# A nanobody against a bacterial HicB-like antitoxin

The target was a bacterial protein with a HicB-like antitoxin domain, of the kind found in toxin-antitoxin systems, and the sequence used may represent only one domain. Its site centered on a helical surface that mixed hydrophobic and polar side chains, with a strand and loops along the edges.

Target sequence: MNYLVIIEKVGKDYSAYLPDVPGCLAKGRTKEETLKNIKLSFNVHVQVLEEDGIQLPKPKTEAKYISV

Starting nanobody: QVQLVESGGGLVQAEGSLRLSCLVSGDFSDFGIMGWYRQAPGKQREFVARIYSSGLTKYADSVRGRFTISKDNSKKTLYLQMGSLQPEDTAVYYCRLYAIKNYWGQGTQVTVSS

Here is the predicted structure of the unmutated complex.
Amino acid sequence: MNYLVIIEKVGKDYSAYLPDVPGCLAKGRTKEETLKNIKLSFNVHVQVLEEDGIQLPKPKTEAKYISV
Amino acid sequence: QVQLVESGGGLVQAEGSLRLSCLVSGDFSDFGIMGWYRQAPGKQREFVARIYSSGLTKYADSVRGRFTISKDNSKKTLYLQMGSLQPEDTAVYYCRLYAIKNYWGQGTQVTVSS
């Protein structure tokens, strides 16, 4: 199962979030660190959802570039 | 780095009220899900309340209707408003932040006298 990750450069750092898993956020100094951290944040988020008996949202978001 | 510091505990009579605070030091972007847990002497730590980034809240059955979890992002503070307190609510209360790992505070003692 694959979730879309949105990564944005913010100053010299990076931030990321999962559009399909609200509140699943991460930061890092590089894209690689940020991707590692978003996976860690996801694992914690799954744990909490299981504790609350809440089903993990399914991935549904796509990203596209358009020519303008 | 993220640090959590609880405050607001103390001694209160049964049927009384108390508000706990948890000050978070660190980047706001680390605020996903937060919660309160408690541990009475000789017992396992148990879930009390949780608040999601959306504002959705969950409560343990034993506190539903008596406790209210809330947060103030501008003050970096999580709250637990405790009403109709009973001696069974006596415990050390811990703040928890669910980020890239689980962060815990040091705890604040709540003692409810009969």
């Amino acid at each position: 199962m694959n979730y879309l990750v949105i990564i944005e450069k913010v100053g010299k750092d990076y931030s990321a979030y999962l559009p399909d898993v609200p509140g699943c956020l991460a930061k890092g100094r590089t894209k690689e660190e940020t991707l590692k951290n978003i996976k860690l944040s996801f694992n914690v988020h799954v744990q909490v959802l299981e504790e609350d008996g809440i089903q993990l949202p399914k991935p549904k978001t796509e990203a596209k570039y358009i020519s303008v | 780095q993220v640090q959590l510091v609880e405050s607001g505990g103390g001694l209160v009579q049964a049927e009384g009220s108390l508000r706990l605070s948890c000050l978070v030091s660190g980047d706001f972007s680390d605020f996903g899900i937060m919660g309160w847990y408690r541990q009475a002497p000789g017992k396992q730590r148990e879930f009390v309340a949780r608040i999601y980034s959306s504002g959705l809240t969950k409560y343990a059955d034993s506190v539903r209707g008596r406790f209210t979890i809330s947060k103030d992002n501008s003050k970096k503070t999580l709250y637990l408003q405790m009403g109709s307190l009973q001696p069974e609510d006596t415990a050390v209360y811990y703040c928890r932040l669910y980020a890239i790992k689980n962060y815990w505070g040091q705890g604040t003692q709540v003692t409810v006298s009969s």

Residues are numbered sequentially along each chain, without an antibody numbering scheme. All structures were modeled, and every effect on binding is a computed estimate that has not been tested in the laboratory.

In the starting model, the binder's CDR1 placed I33 against target H45 and V48, while its D27 formed a salt bridge with target K27. CDR2 residues R50, Y52 and K58 gathered around target D52. From CDR3, Y98 lay on target V44 and V48, and I100 on target N37. A script chose the swaps, which are all in the binder. Each mutant was built on and compared with the current lead, initially this starting design.

## CDR3 and CDR2 along the helix

A99→S was predicted to be neutral. This CDR3 position only grazed target L40, S41 and V44, whether it held alanine or serine, so the added hydroxyl seemed to find little to do. Its neighbor I100 picked up packing against target L40, but the swap was not kept.

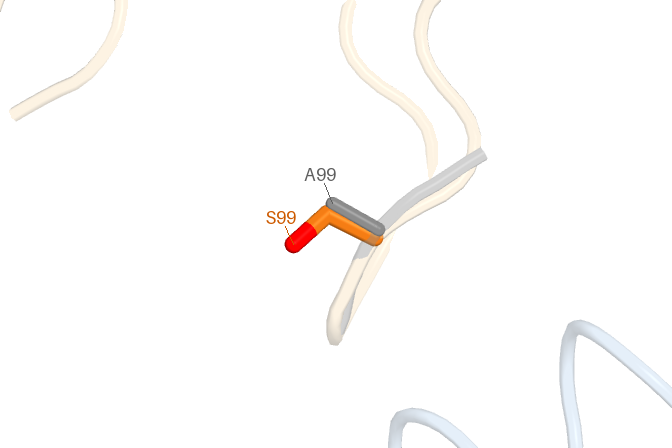
A99→S in the close-up colors of gray for the old side chain, orange for the new and blue for target residues, none of which is near enough to be drawn here. Dashes in these pictures mark polar contacts in a single prediction; the description keeps to bonds found in a majority of the models.

The CDR2 mutant R50→H, Y52→N and S53→I was far less likely to bind, by the model. R50 had formed salt bridges with target E51 and D52. Y52 had covered target V48, L49 and I54 and hydrogen-bonded to D52, while S53 only skimmed target P22 and G23. The mutant could not be placed reliably. Histidine is shorter than arginine and mostly uncharged, and asparagine has no ring, so either could have contributed.

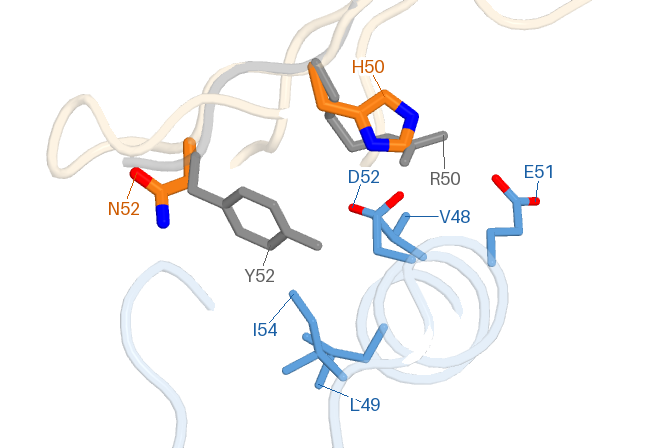
Y52→N and R50→H laid onto the earlier design's pose, with target V48, L49, E51, D52 and I54.

Y52→F alone was predicted to be deleterious. Phenylalanine retained the ring but lacked the hydroxyl that hydrogen-bonded to target D52. With no dependable pose, the new contacts were unknown, but the result suggested that the hydroxyl helped to seat this part of CDR2.

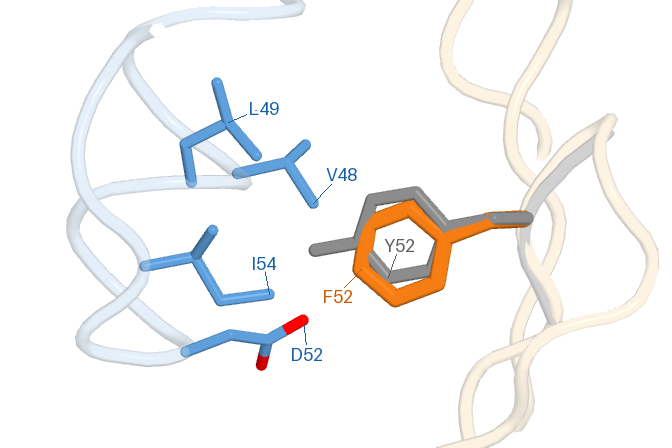
Y52→F laid onto the earlier design's pose, with target V48, L49, D52 and I54.

Computed binding went down with S53→A, Y98→T and A99→S together. Of the original residues, only Y98 had packed appreciably, against target V44 and V48, and the mutant's placement was uncertain. A99→S had been harmless alone, but the effects of the swaps could not be separated in this combination.

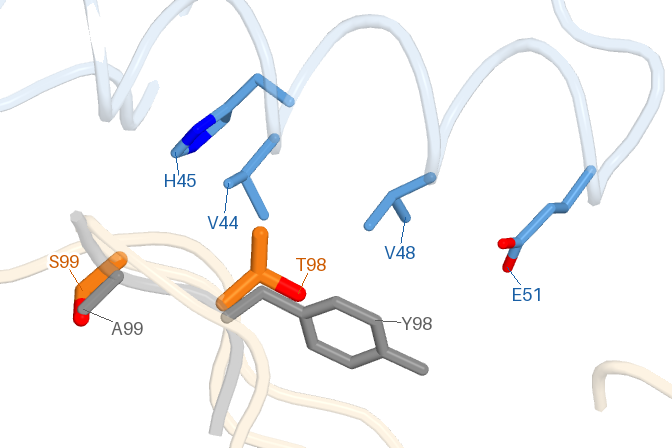
Y98→T and A99→S, with target V44, H45, V48 and E51.

## CDR2 and CDR1 beside the target loop

S53→P was predicted to be tolerated. Proline turned a glancing approach to target P22 and G23 into packing, as might suit a compact nonpolar ring beside a loop. The adjacent binder Y52 lost its packing on target V48, however, and the two changes may have offset each other. The current lead stayed.

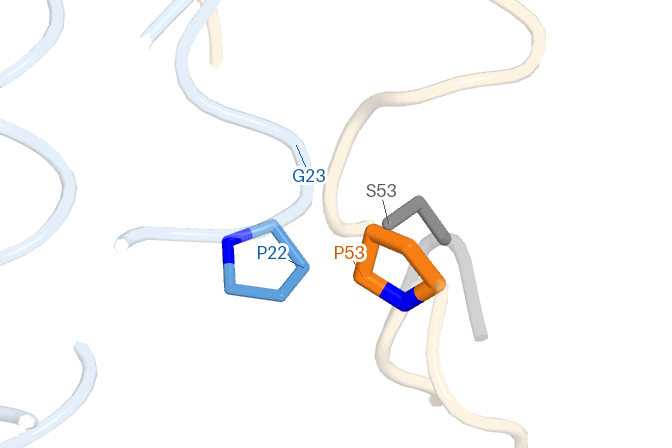
S53→P, with target P22 and G23.

With G32→A in CDR1, computed binding hardly moved. Glycine and alanine both just brushed target G23. There appeared to be room for a methyl group but no reward for it, and the swap was dropped.

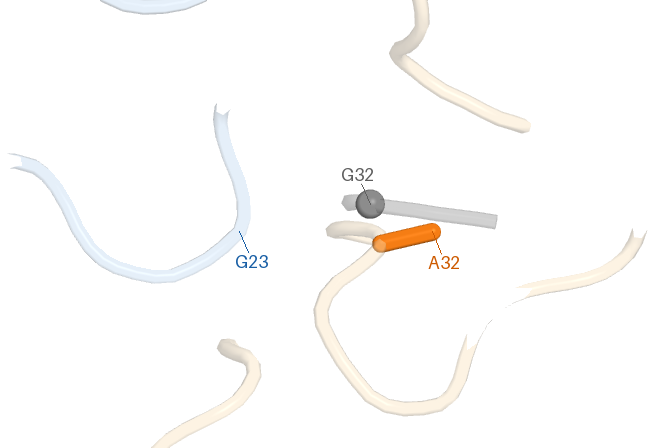
G32→A, with target G23.

The mutant D27→Q, I33→L and R96→N was expected to be a weaker binder. It removed the charge that had paired with target K27, reshaped the side chain lying on target H45 and V48, and shortened a CDR3 arginine that only grazed target Q47 and E51. No trustworthy pose emerged to show which change mattered.

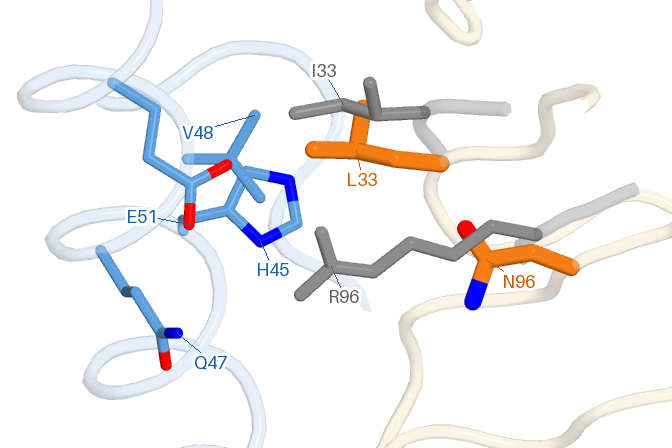
I33→L and R96→N, with target H45, Q47, V48 and E51.

## The helix face and its acidic end

Y98→S was predicted to be strongly advantageous, and this mutant became the current lead. Tyrosine had packed against target V44 and V48, whereas serine scarcely reached them, so the position's own contacts did not explain the gain. Perhaps the ring had crowded the interface and kept other residues from settling. Smaller size was not sufficient in every setting, since the earlier mutant containing Y98→T had fared worse, albeit with other swaps present.

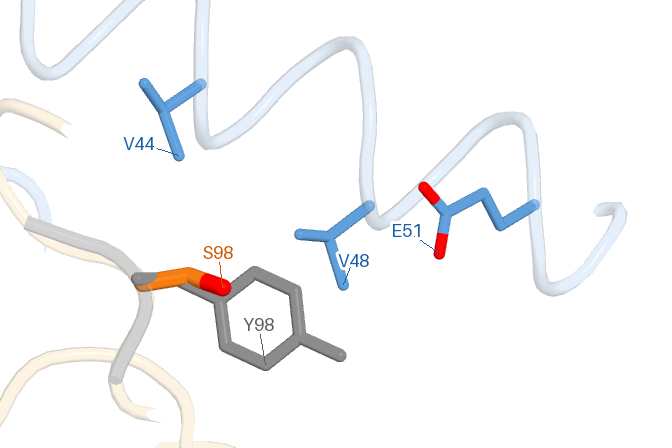
Y98→S, with target V44, V48 and E51.

R96→N, this time alone, was predicted to be damaging. In the current lead, R96 formed a salt bridge with target E51, and the short, neutral asparagine held no stable contact. Other links went too: binder framework Y37 to target E51, binder N102 to target Q47, and binder D27 to target K27. The arginine therefore seemed to support a wider polar network, and it was retained.

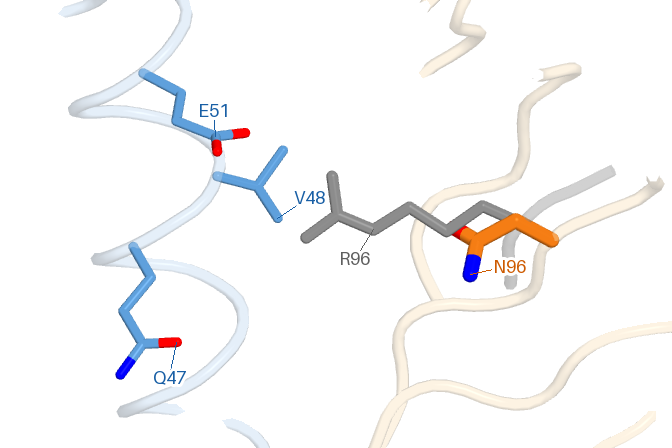
R96→N, with target Q47, V48 and E51.

Computed binding fell sharply for R50→I, Y52→G and A99→K. Isoleucine could not replace the salt bridges to target E51 and D52, and glycine offered no side chain to cover V48, L49 and I54. Lysine added length and charge near target L40, S41 and V44. The model could not settle on a pose. The loss resembled that of the earlier mutant altered at both 50 and 52, although no single swap could be blamed.

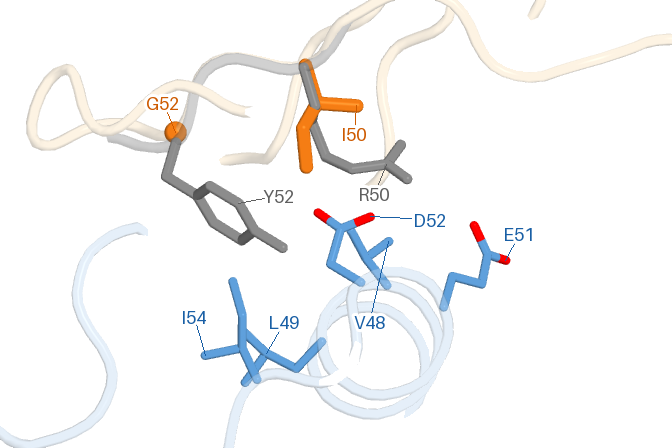
R50→I and Y52→G laid onto the earlier design's pose, with target V48, L49, E51, D52 and I54.

## The rim of the site

S53→P, repeated on the S98 background, was again predicted to be neutral. Proline packed against target G23, which serine had only skimmed. Closer contact at this edge apparently counted for little by itself, and the current lead was unchanged.

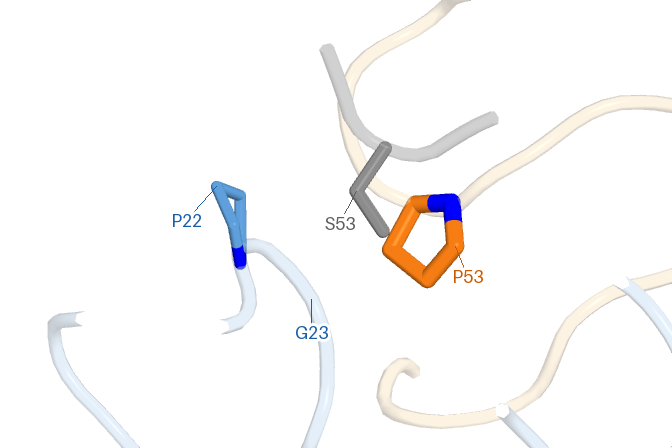
S53→P, with target P22 and G23.

The bulkier S53→Y was about as likely to bind as the current lead, by the model. Its ring packed on target P22 and G23. In CDR1, F31 gained packing on target L25, while D27 lost its salt bridge to target K27. Position 53 thus seemed to have room for quite different side chains, but tyrosine was not adopted.

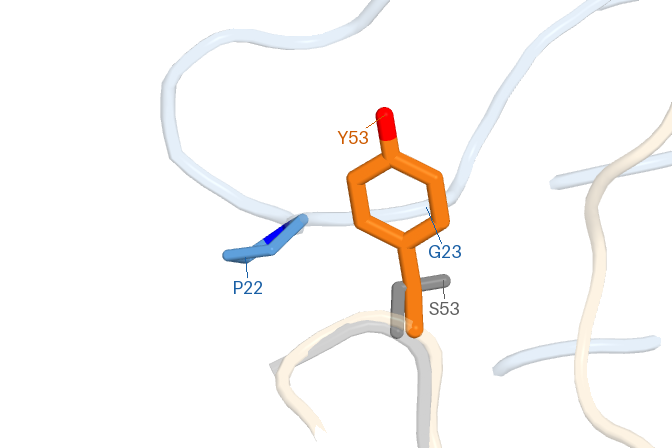
S53→Y, with target P22 and G23.

The combination of S53→P, S54→G and A99→S was predicted to be beneficial, and all three swaps were carried forward. P53 packed on target G23, binder position 54 had no lasting contact before or after, and S99 still only grazed the helix. Elsewhere, binder F28 gained packing on target K27 as the D27 salt bridge disappeared, and binder I100 gained target L40. Glycine may have given the loop freedom to accommodate proline. However, S54→G was never tried alone and the other swaps had been neutral singly, so the gain could be assigned only to the set.

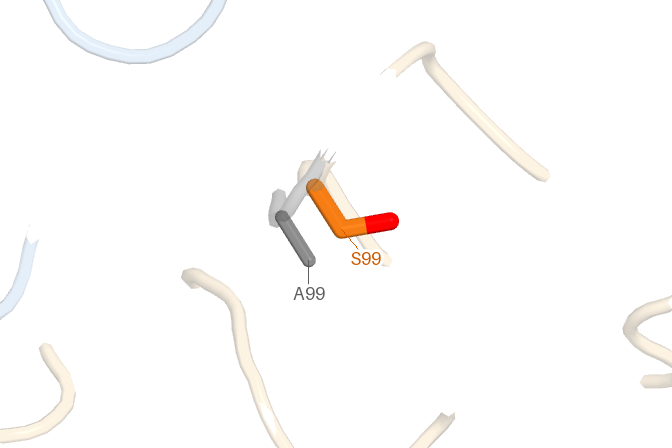
A99→S, with no target residue near enough to be drawn.

## Hydrophobic contacts on the strand and helix

F28→I, I33→V and the reversion S99→A gave a mutant expected to be a much weaker binder. F28 had packed on target K27 and G28, but isoleucine kept no consistent contact. V33 held target V48 and lost H45. Position 99 remained peripheral, yet I100 lost target L40, mirroring the gain seen with A99→S. Packing thus thinned in several places at once, leaving each swap's share unclear.

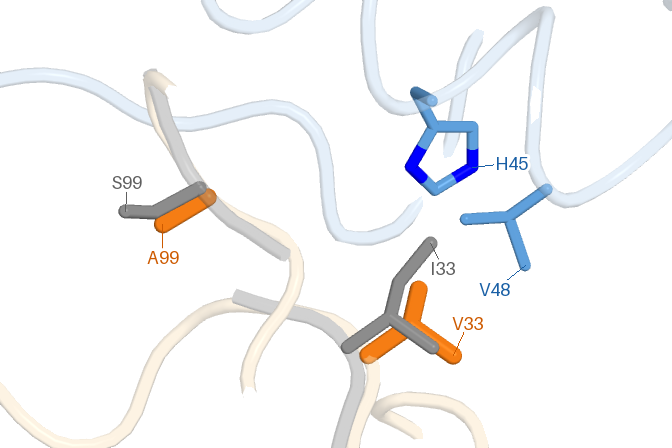
I33→V and S99→A, with target H45 and V48.

F31→Q, Y52→F and P53→N were together predicted to be highly deleterious. Q31 still lay on target L25 and K27 and also reached A26, while N53 added a hydrogen bond to the backbone of target G23. F52, however, kept only target L49, losing V48, I54 and the hydrogen bond to D52. Binder Y37 also lost its bond to target E51. Given its earlier result alone, Y52→F was a plausible contributor, and the new contacts did not make up the deficit.

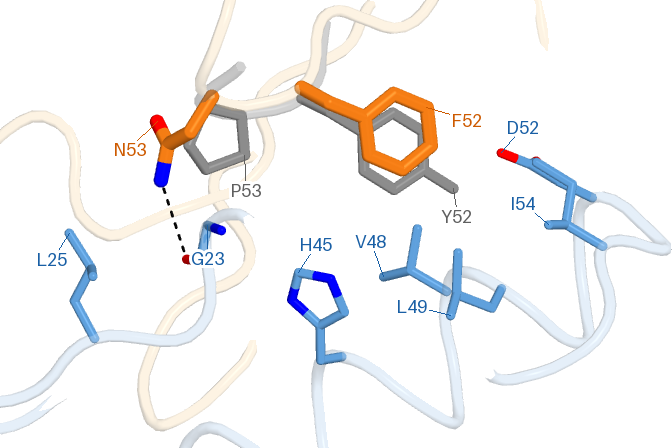
Y52→F and P53→N, with target G23, L25, H45, V48, L49, D52 and I54.

With I33→V by itself, computed binding went down steeply. Valine, one carbon shorter, again held target V48 but not H45. Binder Y52 gained packing on H45 without rescuing the mutant. This pointed to a snug fit for isoleucine, and the swap may have been enough to explain the large loss in the earlier mutant that contained it.

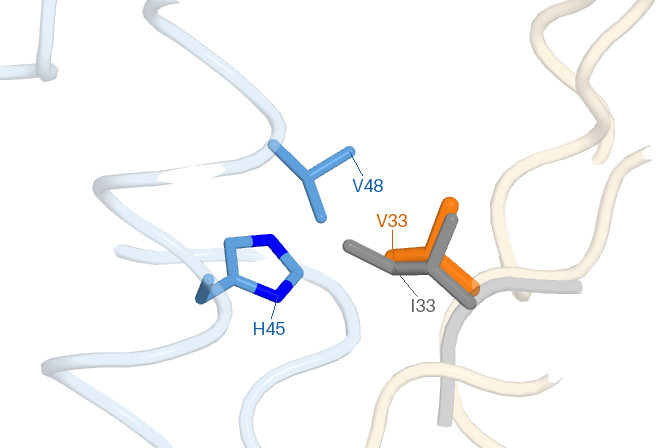
I33→V, with target H45 and V48.

The model made Y52→M, I100→S and N102→F far less likely to bind. Methionine gave up the tyrosine's contacts and only brushed target P22 and H45, and binder R50 stopped packing on target D52. S100 kept target L40 but lost N37. F102 traded a hydrogen bond to target Q47 for packing on V44, Q47 and V48. That added hydrophobic contact did not appear to compensate, although the swaps were not tested individually.

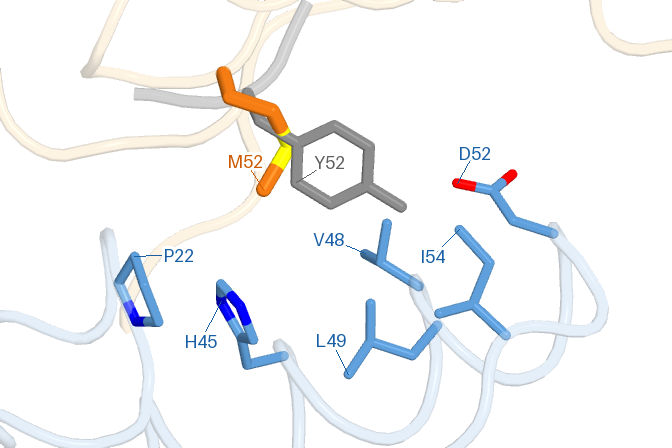
Y52→M, with target P22, H45, V48, L49, D52 and I54.

I100→F was predicted to be severely damaging. Isoleucine had packed against target N37 and L40, whereas phenylalanine left both and rested on S41. Both side chains are hydrophobic, so the likely problem was shape, with the broad ring unable to sit where the branched chain had.

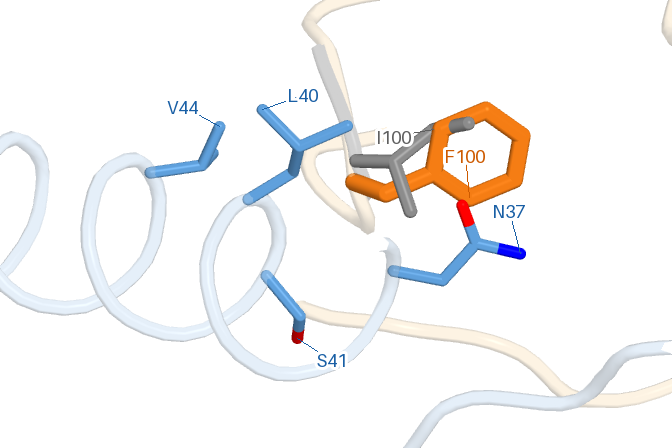
I100→F, with target N37, L40, S41 and V44.

## The whole interface

The best design carried S53→P, S54→G, Y98→S and A99→S. It was expected to be a much stronger binder than the starting nanobody, and its interface was modeled with confidence.

Final sequence: QVQLVESGGGLVQAEGSLRLSCLVSGDFSDFGIMGWYRQAPGKQREFVARIYPGGLTKYADSVRGRFTISKDNSKKTLYLQMGSLQPEDTAVYYCRLSSIKNYWGQGTQVTVSS

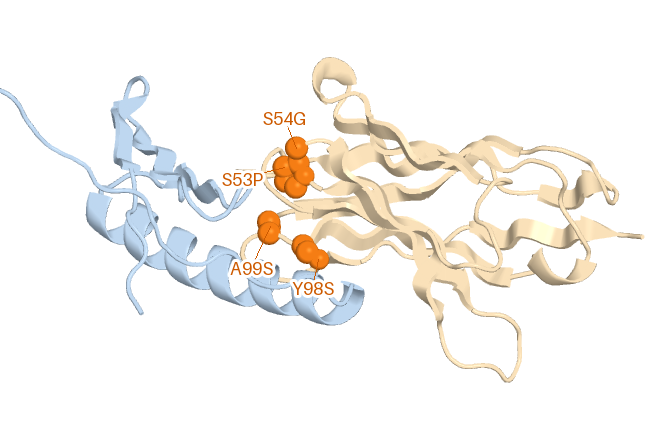
The final complex, with the target in pale blue, the binder in pale orange and the side chains that differ from the start as orange spheres.

The predictions favored a close hydrophobic fit on the helix, secured by polar contacts at its acidic end. Single swaps gave the clearest support to four binder residues: I33 spanning target H45 and V48, I100 against target N37 and L40, R96 paired with target E51, and Y52 covering target V48, L49 and I54 with its hydroxyl on D52. Serine was much preferred to tyrosine at binder position 98.

Other contacts were present in the final model but not tested singly. Binder R50 formed salt bridges with target E51 and D52, K58 hydrogen-bonded to the D52 backbone, and Y37 and N102 hydrogen-bonded to target E51 and Q47, respectively. Binder F28 and F31 lay along the target strand around K27. Binder position 53 accepted serine, proline or tyrosine, and P53, G54 and S99 were favored as a group.

The models argued against shortening the binder's I33, putting an aromatic ring at 100, restoring the tyrosine at 98, removing the Y52 hydroxyl or replacing R96 with a short neutral residue. Side chains of the right shape and charge at these positions mattered more to predicted binding than extra contact at the rim.